Side-chain replacements in a minibinder designed against a bacterial OsmC family peroxiredoxin

The starting design was an 86-residue helical minibinder that rested against its target, a bacterial OsmC family peroxiredoxin, mainly through its third and fourth helices. All structures and binding effects described here are model predictions, and none is an experimental finding.

Target sequence: MRARRYNPRVGSKPQTIVDLTWLGGLTFAATSGDATITLDSAGAAGPSPVQTLGIALAGCMAMDVAHILTRSRHVFHALTAHLVADRAADDPRRIVRVAIRFAVEGNVPTDAVERAIALSRETYCSVWHSMRQDIAFETSAQVVGGREPSS

Starting binder sequence: GFSEEELEKLREAIEEVLEAFEIEDKEERNEKVHEIVKDFFEEVGADDEEFIDEFFDKFYDIAKEQGVSDDLLDDAFMVIDISLYR

In silico complex, binder last:
């Protein structure tokens, strides 16, 4: 007998709740649901706030890409995302440009990866759509076929 | 795996989602899909990962059988994922 664990959230979505606990200095434990991370202004004991925003953005889009490719029955062995954010020179030194390079290793058509990225960026990535839309935002994809020994 | 009754209801829900994708307005379409997915999973009860994987597998097969474009299929996967997890 299979276990059933569905927990629908459509319609009356729960709030996202984040709690911070000071650990000394400029270091905090941040908890949301069952997840915990350490934040550190210096980026040493854990990511800084700006690094965390970059992680959230790249993560959200990479999860969308992985989901689409998996459900479309593409077989890939690796998926990585490399995000670079440029910040304004003037205070508060906000992010003004983001570039994300996605790399997929597998027998996956390049246009399938590009389509997945575009869907995430244009429509479905809630993290991106919660940020200022005047940030210059560029995405790119590289697809490397599965590696086989030369015959 | 799944009972014949579960699979029949699953196919019906999938076909309703595909019919909803004939709606031109994306917001109206997505709202309809959220309703269909929510109603289906509430009717069958809590799902494990195996049941959700079967839903996506059957969705893919039925959509391809009906000649659904890759663009539409990728859109649908995102809307369904949002209904289940977001």
């Amino acid at each position: 007998m299979r276990a059933r664990r569905y927990n629908p959230r459509v319609g009356s979505k729960p709030q996202t709740i984040v709690d911070l606990t000071w650990l000394g200095g400029l270091t905090f434990a941040a908890t949301s649901g069952d997840a915990t991370i350490t934040l550190d202004s210096a980026g040493a004991a854990g990511p800084s706030p700006v690094q965390t925003l970059g992680i959230a953005l790249a993560g959200c889009m990479a999860m969308d890409v992985a989901h689409i490719l998996t459900r479309s029955r593409h077989v890939f062995h690796a998926l990585t995302a490399h995000l670079v954010a440029d910040r304004a020179a003037d205070d508060p030194r906000r992010i003004v440009r983001v570039a994300i390079r996605f790399a997929v290793e597998g027998n996956v058509p390049t246009d399938a990866v590009e389509r997945a990225i575009a869907l995430s960026r244009e429509t479905y990535c809630s993290v991106w759509h919660s940020m200022r839309q005047d940030i210059a935002f560029e995405t790119s994809a590289q697809v490397v076929g599965g590696r086989e020994p030369s015959s | 795996g799944f009972s014949e009754e579960e699979l029949e209801k699953l196919r019906e829900a999938i076909e309703e989602v595909l019919e909803a994708f004939e709606i031109e307005d994306k917001e109206e379409r997505n709202e309809k899909v959220h309703e269909i997915v929510k109603d289906f999973f509430e009717e069958v009860g809590a799902d494990d990962e195996e049941f959700i994987d079967e839903f996506f597998d059957k969705f893919y097969d039925i959509a391809k059988e009906q000649g659904v474009s890759d663009d539409l299929l990728d859109d649908a996967f995102m809307v369904i994922d949002i209904s289940l997890y977001r």

Binder helix 3 lay along target H67, R71, S72 and R73, while helix 4 met target D64, H67, I68, R115, L119 and Y124. The binder's C-terminal R86 paired with target D64, and residues earlier in the chain reached the target's N-terminal loop. Each candidate was made from the best design so far and compared with it.

With E49->R + D61->I introduced, the predicted verdict for binding was no change, and the pair was not kept. Binder position 49, in helix 3, lost its salt bridge to target R5, while I61 traded a salt bridge with target R73 for nonpolar contact with the same residue. Neither ion pair appeared indispensable in this combination.

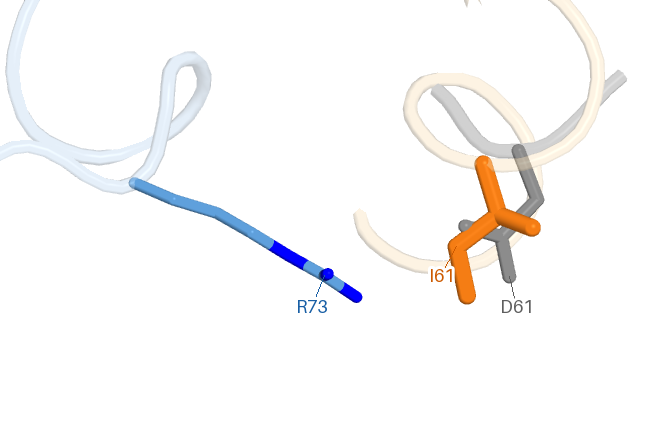
D61->I beside target R73, with the old side chain in gray, the new one in orange and target residues in blue. Each close-up shows one of several predicted models, with close polar atoms joined by dashes; the description keeps to bonds found in a majority of the models.

For I82->H, predicted binding improved, and this candidate became the best design so far. In binder helix 4, isoleucine had simply rested against target Y124. Histidine preserved that contact and added a hydrogen bond to the Y124 backbone, suggesting that the site favors a ring with polar atoms.

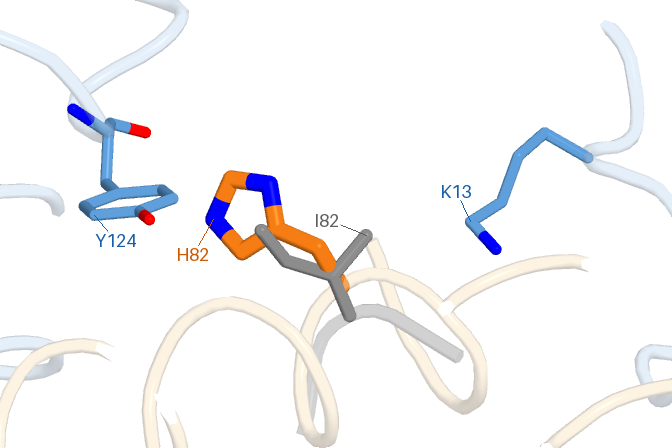
I82->H with target K13 and Y124.

The L84->D change seemed to hurt binding in the model and was discarded. The leucine, in binder helix 4, had only grazed target R9 and K13, and the aspartate only grazed P14. However, the binder moved and its H82 no longer lay against target Y124, so the cost may have been indirect.

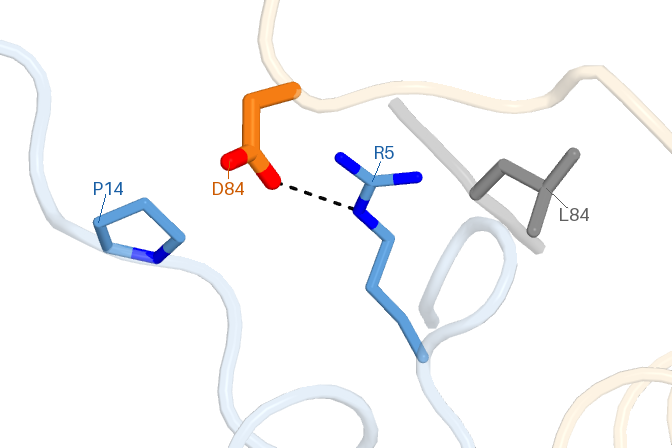
L84->D with target R5 and P14, the old binder superimposed on the new pose.

In the Y85->L variant, predicted recognition of the target was intact but no better, so Y85 stayed. This helix 4 tyrosine had scarcely reached target K13, whereas leucine settled against target R9, V10, S12 and P14. Binder D57 meanwhile lost its backbone hydrogen bond with target R73. More contact with the N-terminal loop brought no net gain.

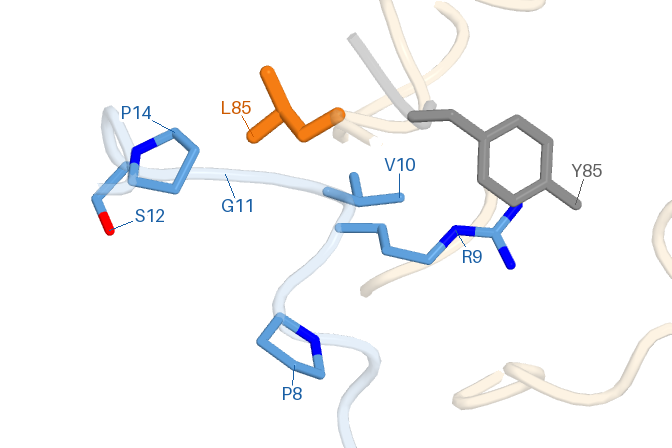
Y85->L with target residues P8 through S12 and P14.

With R29->Y + Y60->G, the computed verdict was severe impairment, and the pair was rejected. Binder R29 in helix 2 had hydrogen-bonded to target Y124, and Y60 in helix 3 had covered target S72 and R73. Neither new residue held a contact, and new links from binder K26 to target Y124 and binder D57 to target R73 did not compensate. Glycine removes the ring and can destabilize a helix, but the two effects were not separated.

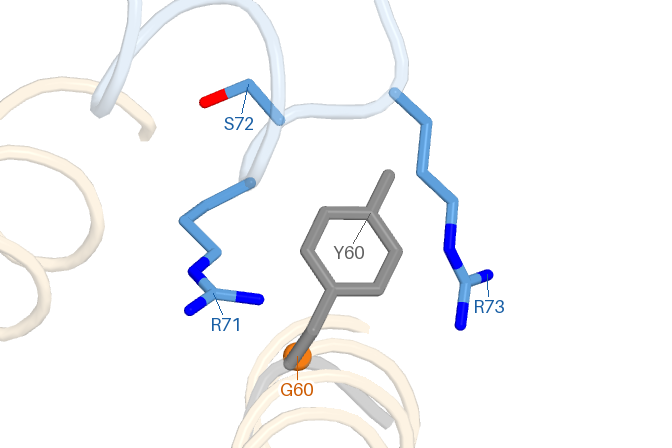
Y60->G with target R71, S72 and R73.

For K38->A, predicted binding was essentially unchanged, and lysine was retained. In binder helix 2 it had leaned on target G11, while alanine only brushed target R9 and V10. The long side chain apparently contributed little.

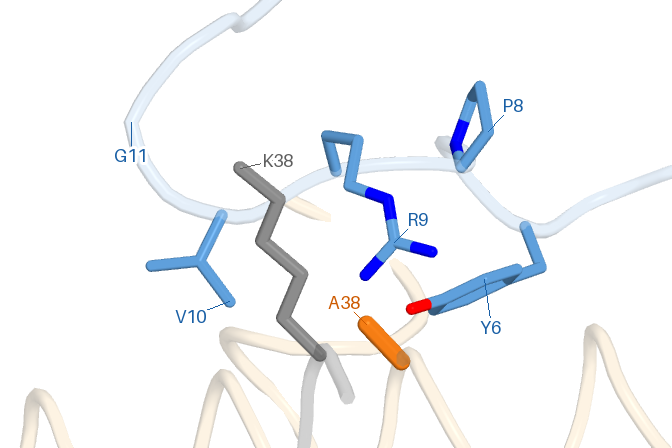
K38->A with target Y6 and P8 through G11.

The D47->E change seemed to do nothing to modelled binding and was not adopted. Lengthening this acidic residue in a binder loop exchanged contact with target N7 for a marginal approach to target R5, without producing a salt bridge.

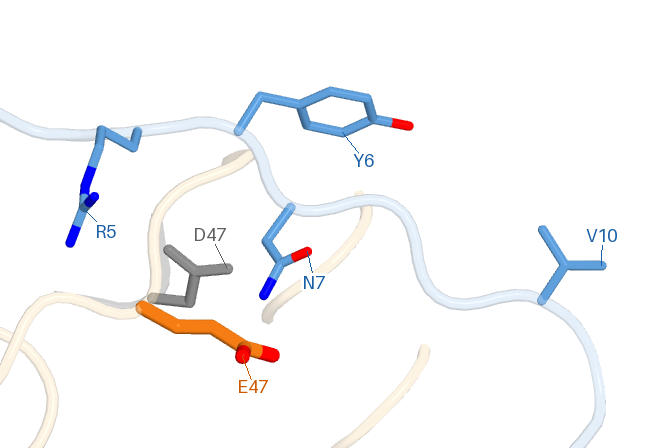
D47->E with target R5, Y6, N7 and V10.

In the D61->T + R86->K variant, predicted recognition was far poorer, and neither replacement was kept. The salt bridges from binder D61 to target R73 and binder R86 to target D64 both vanished, as did the contacts of binder F56 and F77 with target H67. Lysine keeps the charge but lacks arginine's reach and broad hydrogen-bonding group. That may have mattered, although threonine, which favors helices poorly, could share the blame.

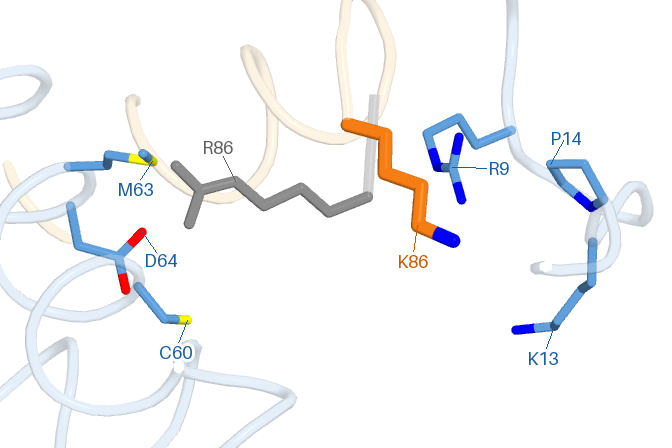
R86->K with target R9, K13, P14, C60, M63 and D64.

With E42->S + F56->Y introduced, the predicted verdict was no change, so the pair was set aside. Position 42 in binder helix 2 went from no lasting contact to a faint one with target V10. In helix 3, Y56 kept the phenylalanine's contacts with target H67 and R71 and added a hydrogen bond to H67, without evident benefit.

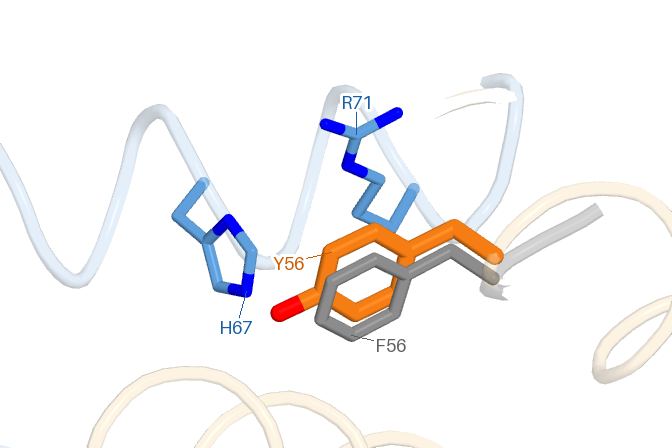
F56->Y with target H67 and R71.

For R86->Y, predicted binding weakened, and arginine remained. The binder's terminal residue gave up its salt bridge to target D64 for a backbone hydrogen bond with target K13. The binder also repositioned, losing contacts that included its F56 with target H67 and its D75 with target Y124. This single replacement suggested that the arginine helps hold the binder in place.

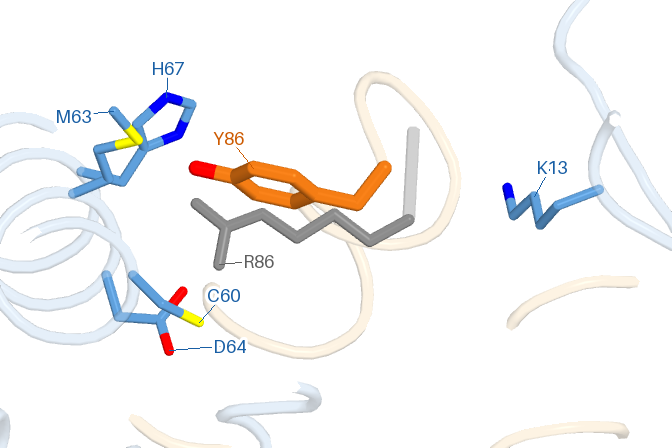
R86->Y with target K13, C60, M63, D64 and H67.

The A46->L change had no apparent effect on computed binding and was dropped. The alanine, in a binder loop, had just reached target R4, and leucine lay against target R2. Elsewhere, binder D74 gained contact with target L119 while binder D75 ceased to rest on target Y124.

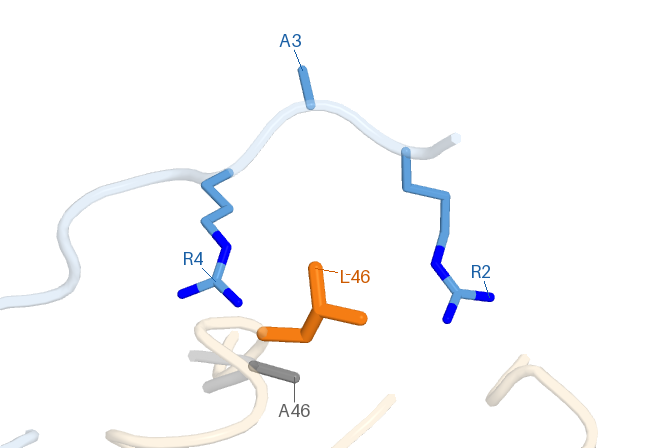
A46->L with target R2, A3 and R4.

In the E42->Q + D61->L variant, modelled recognition was much poorer, and the candidate was rejected. Binder Q42 made only a glancing contact with target R5, where glutamate had made none that lasted. L61 lost the salt bridge to target R73 and, unlike the earlier isoleucine, offered nothing in its place. The binder shifted, its D57 releasing target R73 and its F56 and F77 losing contacts with target H67. Position 61 was the likelier cause, though it was not tested alone.

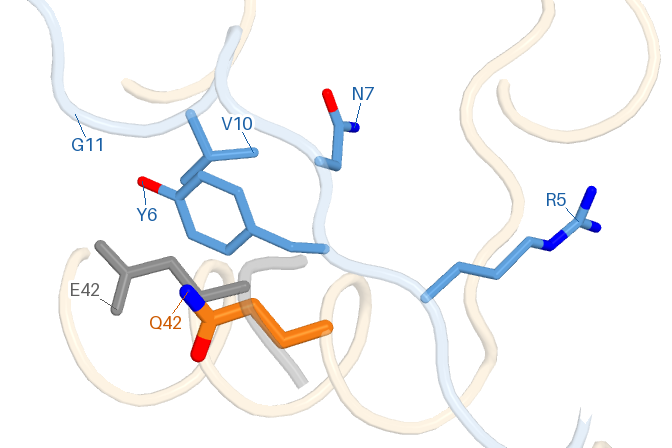
E42->Q with target R5, Y6, N7, V10 and G11.

With F77->L introduced, the predicted verdict was no change, and phenylalanine stayed. Leucine in binder helix 4 kept the backbone hydrogen bond with target H67 and the contact with R71, but not that with S72, so the ring seemed dispensable. The binder moved, and its D81 hydrogen-bonded to target H67 while approaching the like-charged target D64.

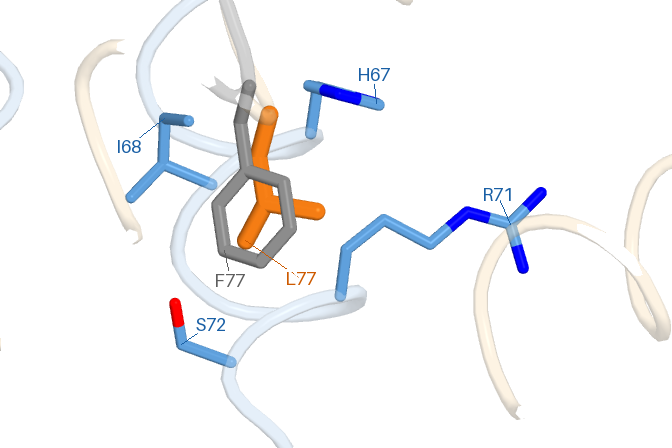
F77->L with target H67, I68, R71 and S72.

For M78->L + D81->Y, predicted binding improved, and both helix 4 replacements joined H82 in the best design so far. Binder L78 kept the methionine's contacts with target D64, I68 and Y124 and also reached L119. Y81 lay against both target H67 and D64, where aspartate had contacted only H67. Binder H82 gained a hydrogen bond to target D64, while binder D74 lost one to target S72. A better-filled nonpolar patch and removal of an acid near D64 were both plausible causes, and neither was isolated.

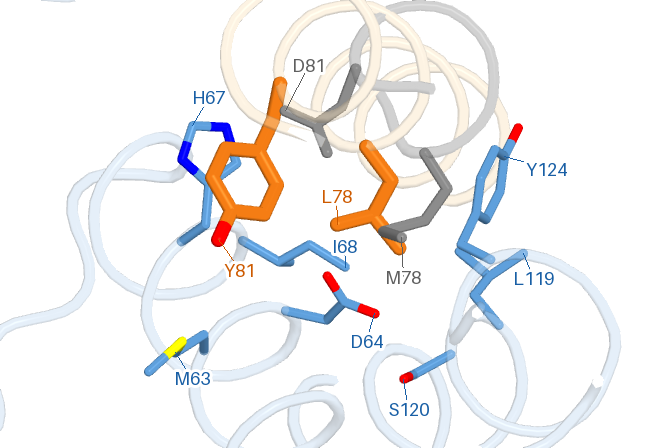
M78->L + D81->Y with target M63, D64, H67, I68, L119, S120 and Y124.

The Y60->W + L78->W change seemed to hurt predicted binding badly and was discarded. Binder W60 contacted target R73 but no longer S72, and W78 hydrogen-bonded to target D64 but lost L119. Binder N30 and D75 also lost contacts with target Y124. The larger rings may have fitted poorly at either site or both.

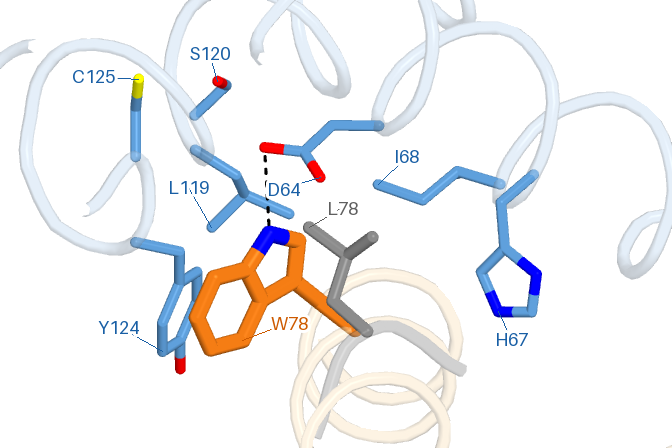
L78->W with target D64, H67, I68, L119, S120, Y124 and C125.

In the D48->E + Y60->D variant, predicted recognition was far poorer, so neither replacement was carried forward. Binder loop position 48 lost only a tenuous contact with target R2. Binder D60 and D57 both formed salt bridges to target R73, but the ring lying across target S72 and R73 was gone. Charge pairing seemed a poor substitute for that surface, although the paired design left this an inference.

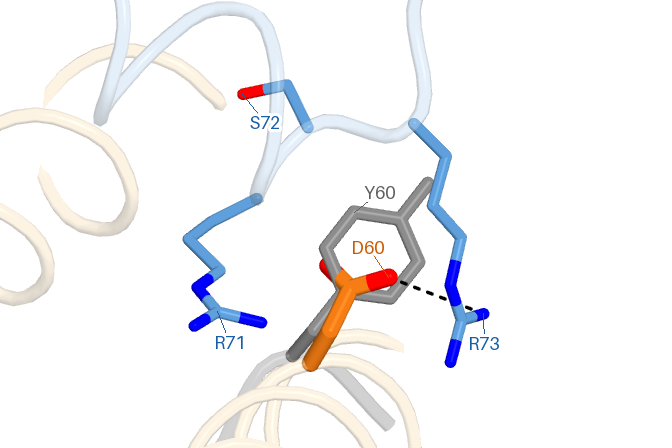
Y60->D with target R71, S72 and R73.

With H82->F introduced, the computed verdict was severe impairment, and histidine was retained. Phenylalanine still met target Y124 but could not hydrogen-bond to target D64. The binder shifted, and its Y81 also left D64. Together with the earlier isoleucine, this suggested that position 82 depends on hydrogen bonding as well as packing.

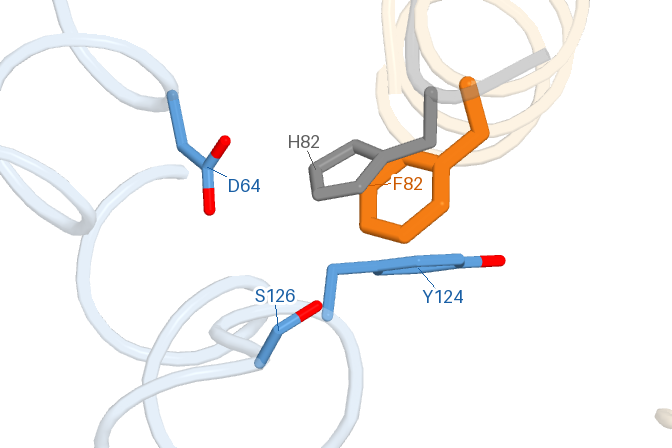
H82->F with target D64, Y124 and S126.

For F2->L + A46->S, predicted binding was about the same, and the pair was not kept. Neither binder loop position engaged the target consistently before or after. The binder moved, gaining a hydrogen bond from its D74 to target S72 and contact between its D75 and target L119, to no net effect.

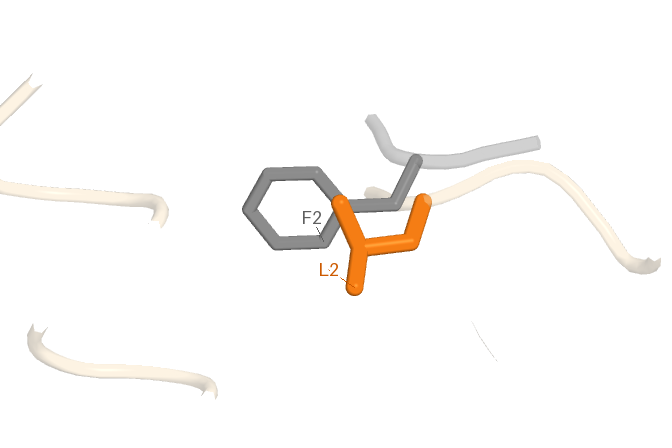
F2->L, with the old binder superimposed on the new pose and no target residue near enough to draw.

The K38->V + E42->K change seemed to leave modelled binding unaltered and was not adopted. In binder helix 2, position 38 was now away from the target with either residue, and position 42 lost only a fleeting contact with target Y6. Binder Y81 lost its contact with target D64 without an evident penalty.

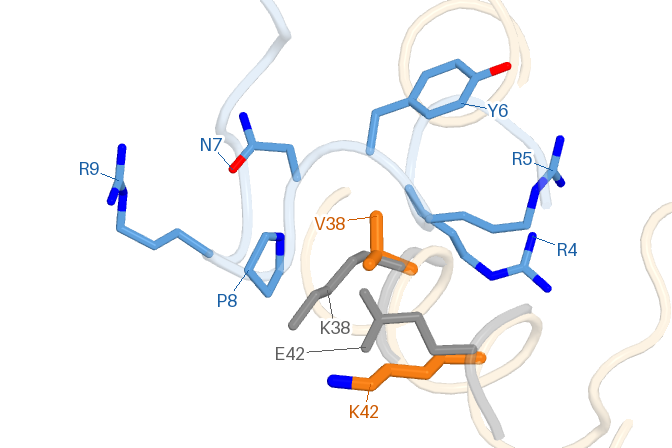
K38->V + E42->K with target residues R4 through R9.

The best design overall carried M78->L + D81->Y + I82->H. It was predicted to bind far better than the starting design, and its modelled interface was assigned high confidence.

Final binder sequence: GFSEEELEKLREAIEEVLEAFEIEDKEERNEKVHEIVKDFFEEVGADDEEFIDEFFDKFYDIAKEQGVSDDLLDDAFLVIYHSLYR

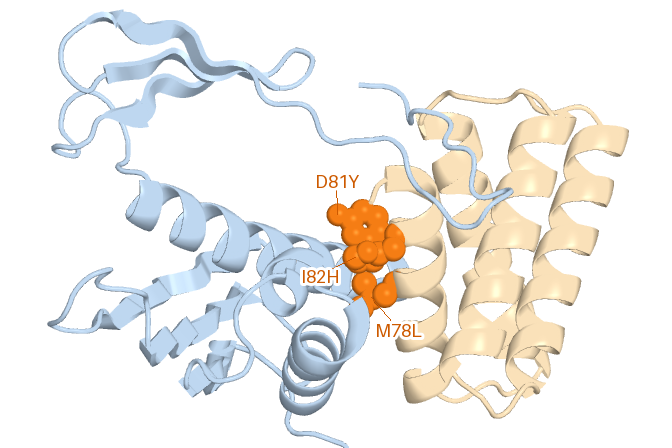
The final complex, with the target in pale blue, the binder in pale orange and side chains that differ from the start as orange spheres.

The predictions favored a binder whose helix 4 fits closely against target D64, H67, I68, L119 and Y124. They favored histidine at binder position 82, touching target Y124 and hydrogen-bonding to D64, and arginine at 86, paired with the same acid. Leucine at 78 and tyrosine at 81 were favored as a pair. Along helix 3 they supported keeping Y60 over target S72 and R73, since every candidate that replaced it fared much worse, though always with a second replacement. Binder position 56 accepted either phenylalanine or tyrosine, and 77 accepted leucine. Binder acids at 53, 61, 71 and 74 complemented target R71, R73 and R115, although isoleucine at 61 was tolerated in one pair.

The predictions argued against a purely nonpolar residue at binder position 82, loss of the arginine at 86 and aspartate at 84, and less directly against tryptophan at 60 and 78 or threonine or leucine at 61. Added contact with the target's N-terminal loop brought no predicted gain.